Scientist: An arginine stands out at this site, making the starting interface's only salt bridge. It belongs to our target, a HypC/HybG/HupF family hydrogenase formation chaperone from Pseudomonadota.

The target sequence is: MCLAVPAQIISLDGTLAVAEMSGVKKQIDVTLTPEVVPGDWVVVHVGYALQRIDPLKAQETLAAMRTAGNLGSDAMAAS

The starting binder, a nanobody, is: QVQLQESGGGLVQAGGSLRLSCAASGRTDGILATGWFRQAPGKEREFVAAITSIYGYENYADSVKGRFTISRDNAKNTVYLQMNSLKPEDTAVYYCAAAEFDRGPIKWLYWGQGTQVTVSS

Backbone model:
């Protein structure tokens, strides 16, 4: 069960980063992924970067989330 | 308070392998991740690898990806770094570190004393 969302690092300031998730910029904590640089992709849970992932994995995950999101949105409308 | 003890360092020929161990003791319940940093003479300390406590997410510096593997044995409170295909550039003091919440932010709060790894050509 995965609650982590792919995000792209835009900028870093110490252990904080601005990351973009689905067009929205948010501040996240990157202490647990110290290797990241701007342009890198991470999975984010509750404001914390947990793992750096490569761009192809990020694209696959985002594509899967869009499909699941469409299905989940339909289910919410039906209920 | 957490105490970390590294072991497994030494002298090895290029292309060889070593396994580092980091044993944690004390109040380990709050550890969010355990990892390895290294510092060569005259250089800044750099990240090597880390593994998260809850989901086991592994992260690696680009310079070691594919050659080093981090793993965890929860029963022993020990994290391992398997270092394969070693290069002279891997020569450094390797430090184990543990990350925890420090009254809000996450910080690498606990550090071992370091273990020397020397890779000869």
């Amino acid at each position: 069960m995965c609650l982590a969302v792919p995000a792209q690092i835009i900028s870093l300031d110490g252990t904080l980063a601005v990351a973009e998730m689905s067009g929205v910029k948010k501040q996240i904590d990157v202490t647990l992924t110290p290797e990241v640089v701007p342009g890198d992709w991470v999975v984010v849970h509750v404001g914390y970067a947990l793992q750096r992932i490569d761009p192809l994995k990020a694209q696959e995950t985002l594509a899967a989330m869009r499909t699941a999101g469409n299905l989940g949105s339909d289910a919410m409308a039906a209920s | 308070q957490v105490q970390l003890q590294e072991s497994g360092g030494g002298l090895v020929q290029a292309g060889g392998s070593l396994r580092l161990s980091c044993a944690a003791s004390g109040r380990t319940d709050g550890i969010l991740a355990t990892g390895w940093f290294r510092q060569a003479p005259g250089k800044e300390r750099e990240f090597v690898a880390a593994i998260t406590s809850i989901y086991g997410y592994e992260n690696y510096a680009d310079s070691v990806k594919g050659r080093f593997t981090i793993s965890r044995d929860n029963a022993k409170n020990t994290v391992y770094l398997q270092m394969n295909s070693l290069k002279p550039e891997d020569t450094a003091v390797y430090y184990c570190a543990a990350a925890e919440f420090d009254r809000g932010p996450i910080k690498w709060l606990y550090w071992g004393q370091g273990t020397q790894v020397t890779v000869s050509s």

Colleague: That is target Arg52, numbering each chain sequentially rather than by an antibody scheme. The binder's CDR2 lies against the target strand from Leu50 to Arg52, while CDR3 and the framework meet the target loop from Thr31 to Glu35. Every structure and outcome here is computed, so each is plausible but unconfirmed by measurement.

Scientist: What happens if we mutate binder tryptophan 108 to asparagine? In CDR3, it hydrogen-bonds to the backbone of target Thr31 and rests against Pro34.

Colleague: This candidate is expected to be a far weaker binder than the start, which remains the baseline. No reliable bound arrangement emerges. Asparagine can donate a hydrogen bond, but probably cannot replace the broad ring covering the target loop.

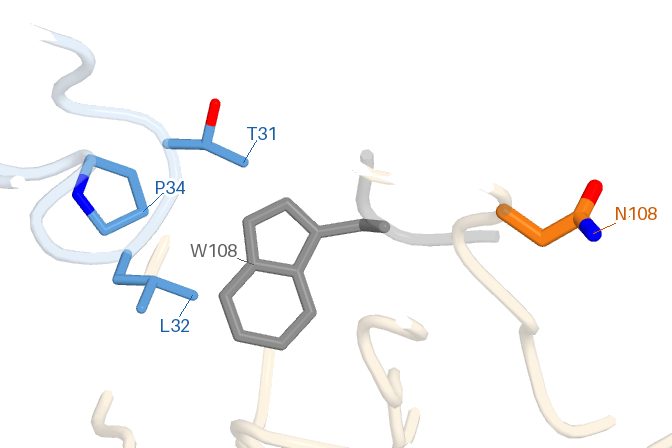
Tryptophan 108 to asparagine, overlaid on the baseline pose, with the old side chain gray, the new one orange, and target Thr31, Leu32 and Pro34 blue. The close-ups each come from a single predicted structure, whose polar contacts are dashed; the description keeps to bonds found in a majority of the models.

Scientist: Binder Tyr55, in CDR2, has no consistent target contact. What about tyrosine 55 to tryptophan?

Colleague: Expected binding is about the same, so the baseline stays. Tryptophan reaches target Leu3, His45 and Leu50, but the added contact brings no evident benefit.

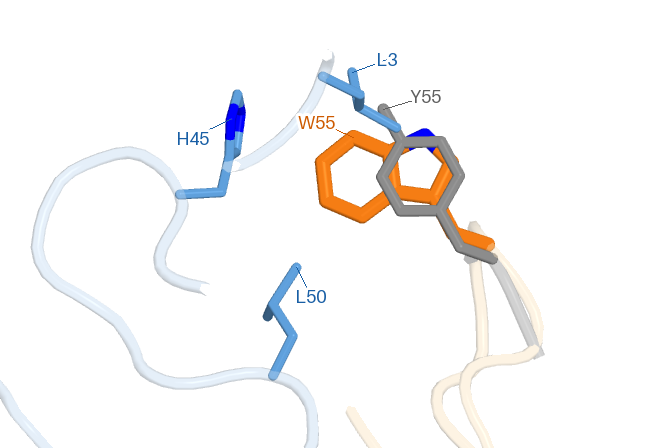
Tyrosine 55 to tryptophan, with target Leu3, His45 and Leu50.

Scientist: And binder glutamate 58 to asparagine? This CDR2 residue makes a backbone hydrogen bond to target Gln51.

Colleague: It is expected to be a comparable binder, and we keep glutamate. The bond persists, presumably because the main chain supplies it with either side chain.

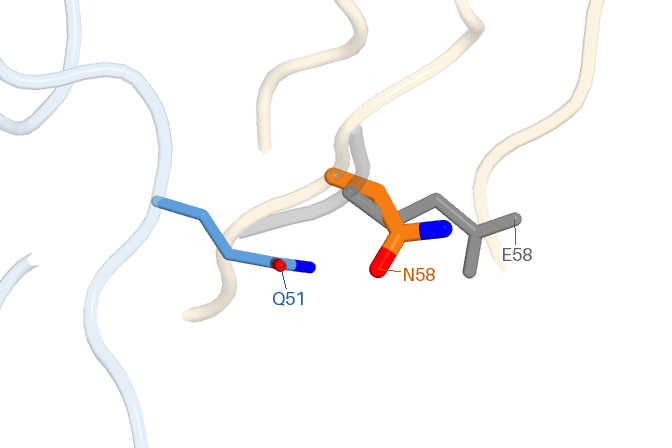
Glutamate 58 to asparagine, with target Gln51.

Scientist: Next door, binder Tyr57 lies against target Leu50 and Gln51. How does tyrosine 57 to lysine fare?

Colleague: A much weaker binder is expected, and its placement is uncertain. Lysine's slender, flexible chain may cover this patch of strand poorly compared with a ring.

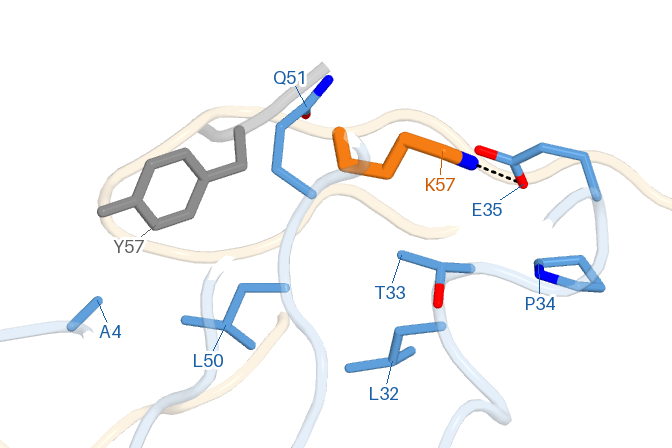
Tyrosine 57 to lysine, with target residues including Leu50 and Gln51.

Scientist: Back at binder position 55, which lacks a steady partner, what does tyrosine 55 to glutamate do?

Colleague: Predicted binding hardly moves, and tyrosine stays. Glutamate only grazes target His45 and Leu50, probably too lightly to matter.

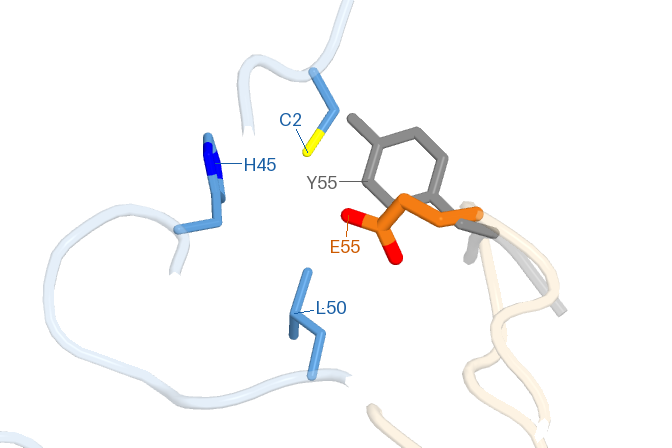
Tyrosine 55 to glutamate, with target Cys2, His45 and Leu50.

Scientist: Binder Asn59, in CDR2, hydrogen-bonds to the target backbone at Leu50 and Arg52 and touches Glu35 and Gln51. Suppose we change asparagine 59 to tyrosine?

Colleague: That is expected to be a far weaker binder, with no dependable docking position. Asparagine's compact amide can both donate and accept hydrogen bonds, and a long aromatic side chain probably cannot reproduce that geometry.

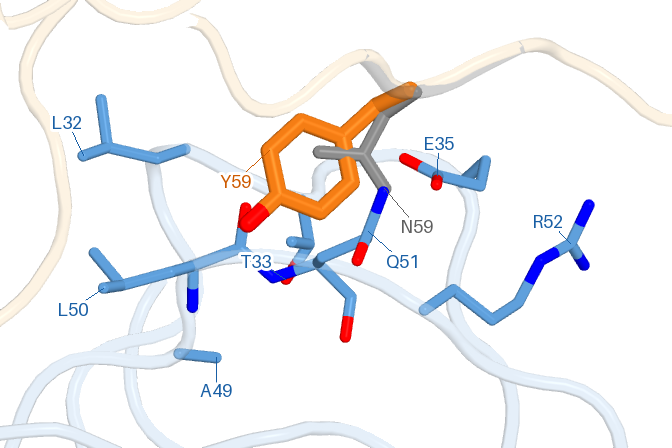
Asparagine 59 to tyrosine, overlaid on the baseline pose, with target Glu35, Leu50, Gln51 and Arg52.

Scientist: What about binder tyrosine 57 to serine, where the ring meets target Leu50 and Gln51?

Colleague: We expect a much weaker binder than the baseline. Its contacts cannot be assigned with confidence, but serine is likely too small to cover the target leucine.

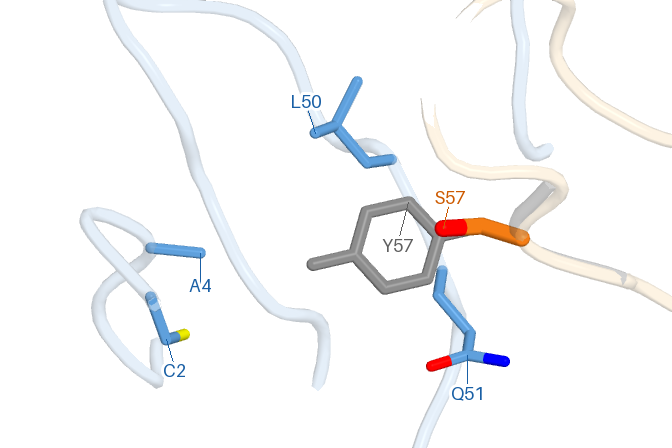
Tyrosine 57 to serine, overlaid on the baseline pose, with target Leu50 and Gln51.

Scientist: Binder Ala50, in CDR2, makes no lasting contact. What comes of alanine 50 to leucine?

Colleague: This candidate is expected to be a stronger binder and becomes the baseline. The new leucine meets target Leu32, plausibly filling a hydrophobic gap. Elsewhere, binder Thr52 gains contact with target Leu50, binder Tyr57 reaches target Val43, and binder Asn59 bonds to the backbone of target Leu32. Binder Trp108 loses its hydrogen bond to target Thr31, suggesting that bond is dispensable.

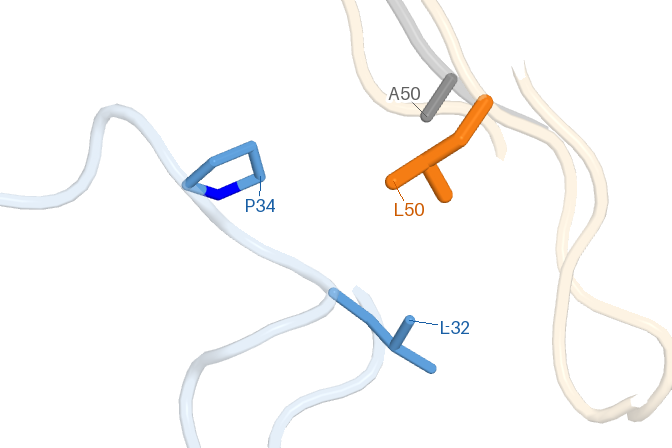
Alanine 50 to leucine, with target Leu32 and Pro34.

Scientist: Binder Asn59 now bonds to the target backbone at Leu32, Leu50 and Arg52, and touches Gln51. How about asparagine 59 to histidine?

Colleague: The expectation is a far weaker binder, without a trustworthy pose. Histidine also donates and accepts hydrogen bonds, but its ring probably puts those groups in unsuitable places.

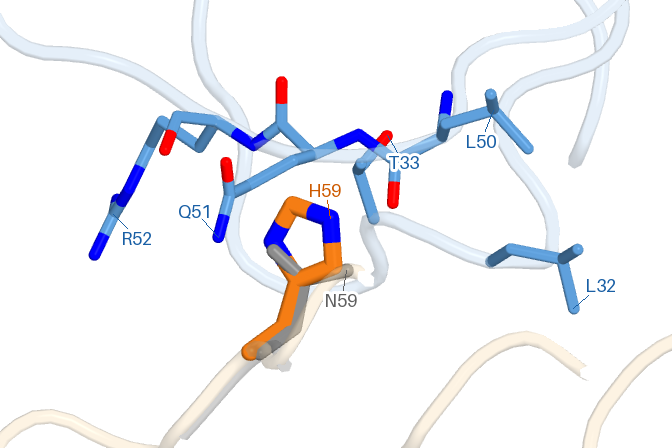
Asparagine 59 to histidine, overlaid on the baseline pose, with target Leu32, Leu50 and Arg52.

Scientist: In CDR3, binder Ile106 nestles among target Asp29, Thr31, Leu32 and Tyr48, making backbone hydrogen bonds to the first two. What follows from isoleucine 106 to leucine?

Colleague: It is expected to be a much weaker binder, and no convincing complex appears. The two are similarly sized and hydrophobic, so shape may be decisive. Isoleucine branches closer to the backbone, which could support both the fit and the bonds.

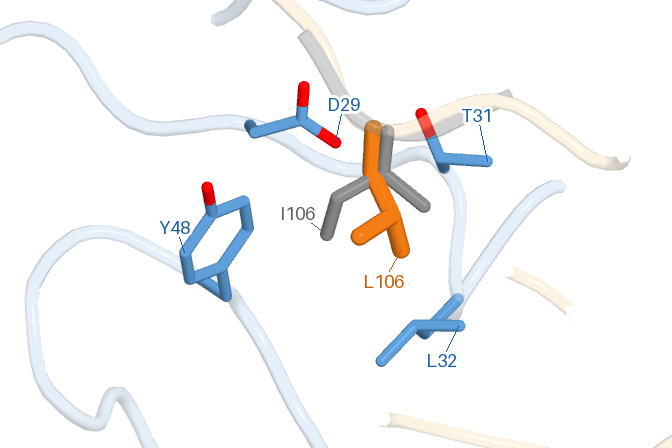
Isoleucine 106 to leucine, with target Asp29, Thr31, Leu32 and Tyr48.

Scientist: Binder Glu58 still has its backbone bond to target Gln51. What about glutamate 58 to tyrosine?

Colleague: A stronger binder is expected, so Tyr58 joins Leu50 in the baseline. The backbone bond remains, binder Asn59 gains contact with target Thr33, and binder Trp108 loses contact with target Thr31. Tyrosine itself adds no contact, so the cause is unclear.

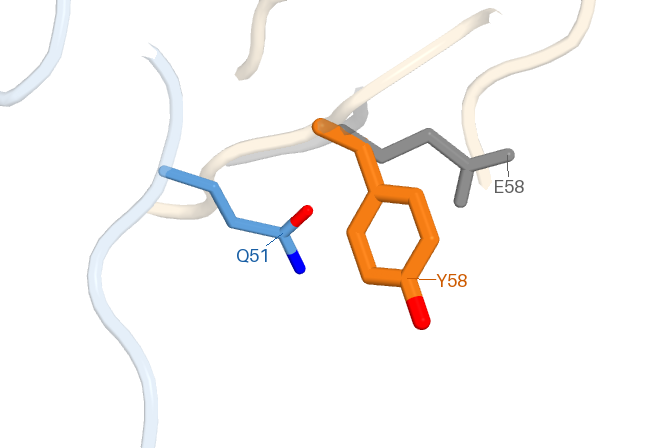
Glutamate 58 to tyrosine, with target Gln51.

Scientist: And binder proline 105 to asparagine, in CDR3? The proline just brushes target Asp29.

Colleague: That candidate is expected to be a weaker binder, so proline stays. Asparagine brushes the same residue, leaving the contacts uninformative. Proline's rigidity may help position neighbouring Ile106.

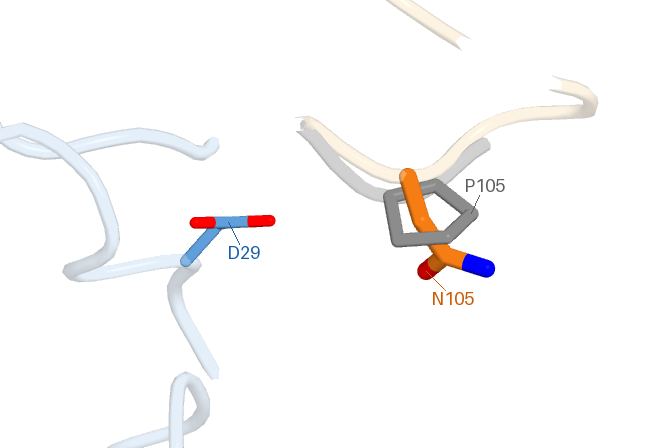
Proline 105 to asparagine, with target Asp29.

Scientist: Binder Tyr57 now covers target Val43, Leu50 and Gln51. How does tyrosine 57 to leucine compare?

Colleague: It is expected to be about as strong a binder, and the baseline holds. Leucine keeps target Leu50 and Gln51 but loses Val43, suggesting that nonaromatic bulk can serve. Binder Phe47, Tyr55 and Trp108 gain contact with target Glu35, Leu50 and Thr31 respectively, while binder Asn59 loses target Thr33.

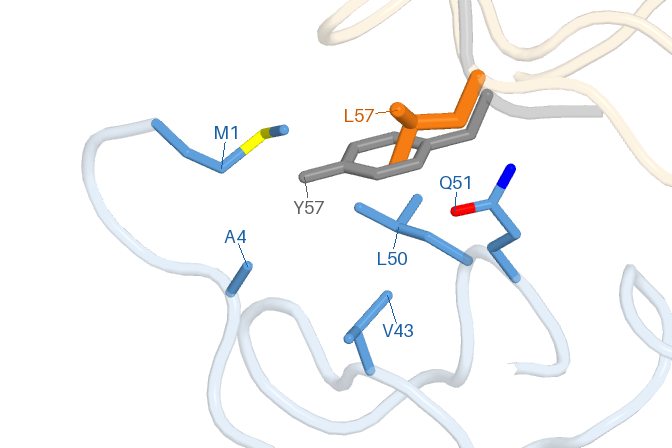
Tyrosine 57 to leucine, with target Val43, Leu50 and Gln51.

Scientist: In CDR1, binder Ala33 sits against target Leu32. What does alanine 33 to arginine do?

Colleague: We expect a far weaker binder, one that cannot be placed reliably. A long, charged side chain probably crowds the hydrophobic space around that leucine.

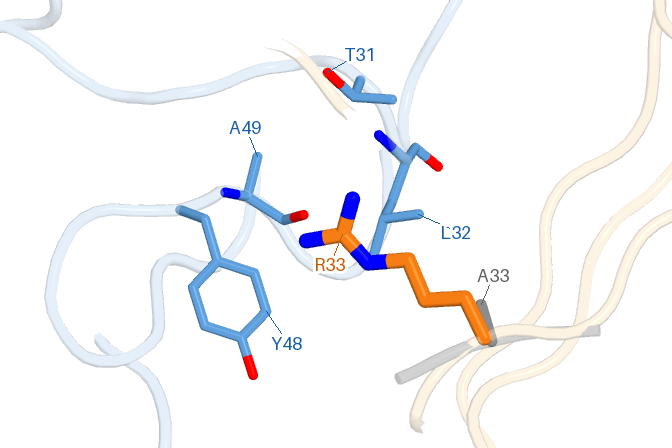
Alanine 33 to arginine, overlaid on the baseline pose, with target Thr31, Leu32 and Tyr48.

Scientist: What about binder asparagine 59 to threonine? The asparagine bonds to the target backbone at Leu32, Leu50 and Arg52, and touches Thr33 and Gln51.

Colleague: This is expected to be a much weaker binder. Threonine merely skims those residues and target Glu35, making none of the bonds, probably because it lacks the amide's reach. Binder Trp108 gains contact with target Thr31, while binder Thr52 loses target Leu50.

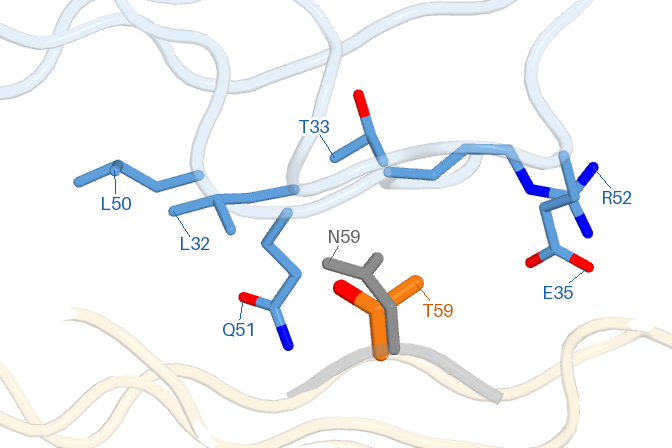
Asparagine 59 to threonine, with target Leu32, Thr33, Glu35, Leu50, Gln51 and Arg52.

Scientist: And binder tyrosine 57 to arginine, where the ring rests on target Val43, Leu50 and Gln51?

Colleague: A similar binder is expected, so tyrosine stays. Arginine loses target Val43 but lies against Leu50 and Gln51, hydrogen-bonding to the latter. Binder Tyr55 gains target Leu50, binder Trp108 gains target Thr31, and binder Asn59 loses target Thr33. Arginine's flat end may substitute for a ring better than lysine does, though the lysine candidate comes from a different baseline.

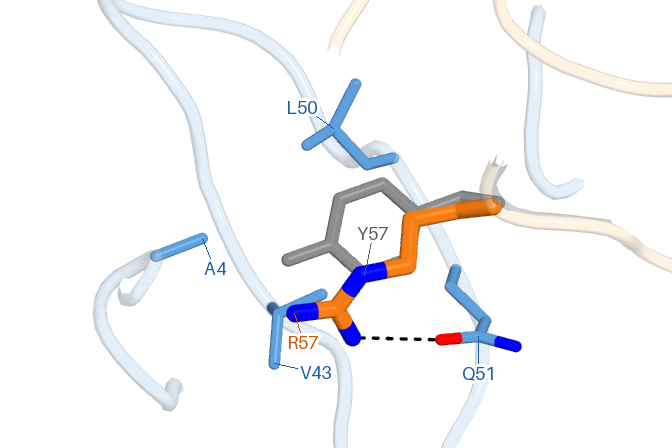
Tyrosine 57 to arginine, with target Val43, Leu50 and Gln51.

Scientist: Binder Ala99, in CDR3, only just reaches target Leu32. How does alanine 99 to arginine fare?

Colleague: It is expected to be a far weaker binder, with its bound position unresolved. There is probably too little room beside that leucine for a bulky, charged group.

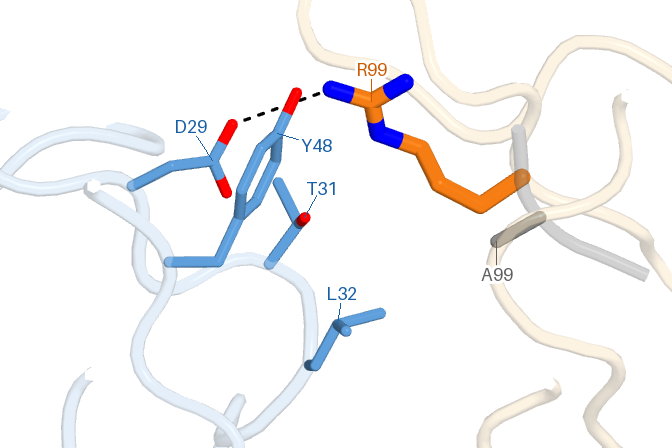
Alanine 99 to arginine, with target Asp29, Thr31, Leu32 and Tyr48.

Scientist: In this baseline, binder Tyr55 touches target Leu3. What happens with tyrosine 55 to glycine?

Colleague: The candidate is expected to be a stronger binder, and the mutation is carried forward. Glycine has no stable target contact, but binder Tyr58 now leans against target Gln51. Glycine's backbone freedom may let CDR2 settle along the strand in a way that tyrosine, tryptophan and glutamate do not.

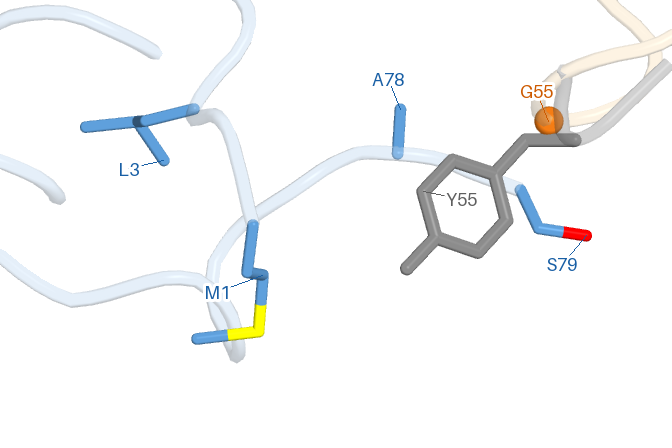
Tyrosine 55 to glycine, with target Met1, Leu3, Ala78 and Ser79.

Scientist: Which design comes out best overall?

Colleague: The one combining alanine 50 to leucine, glutamate 58 to tyrosine and tyrosine 55 to glycine. It is expected to be a far stronger binder than the start, with moderate confidence in its modelled interface.

Its sequence is: QVQLQESGGGLVQAGGSLRLSCAASGRTDGILATGWFRQAPGKEREFVALITSIGGYYNYADSVKGRFTISRDNAKNTVYLQMNSLKPEDTAVYYCAAAEFDRGPIKWLYWGQGTQVTVSS

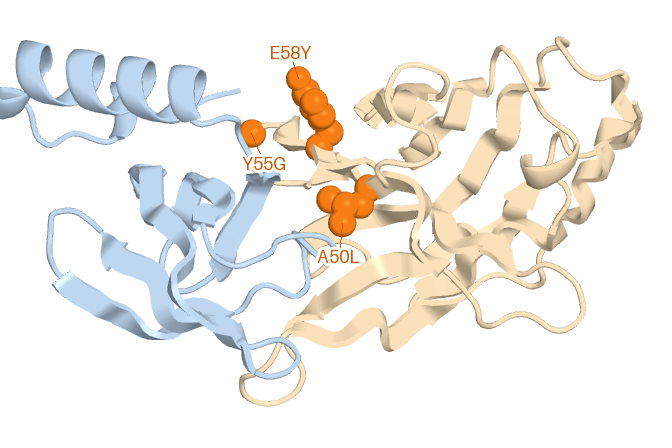
The final complex, with the target pale blue, the binder pale orange and the side chains that differ from the start as orange spheres.

Scientist: So what does this target want from a binder?

Colleague: The predictions favor a fitted hydrophobic surround for target Leu32, formed by binder Ala33, Leu50, Ile106 and Trp108. They also favor binder Asn59, whose amide links the backbones of the target's loop and strand. Binder position 57 appears to need enough breadth to cover target Leu50 and Gln51, which tyrosine, leucine or arginine can supply. Elsewhere on the binder, glycine is preferred at 55, tyrosine at 58 and proline at 105. Binder Phe47, Phe101 and Asp62 meet target Pro34, Tyr48 and Arg52 respectively, the last through the salt bridge, although no mutation tests their importance.

On the binder, the predictions argue against replacing Asn59, shrinking Trp108, shifting the branch of Ile106, putting serine or lysine at 57, or putting arginine at 33 or 99. They favor close fit and well-placed hydrogen bonds to the target backbone over simply touching more of the target.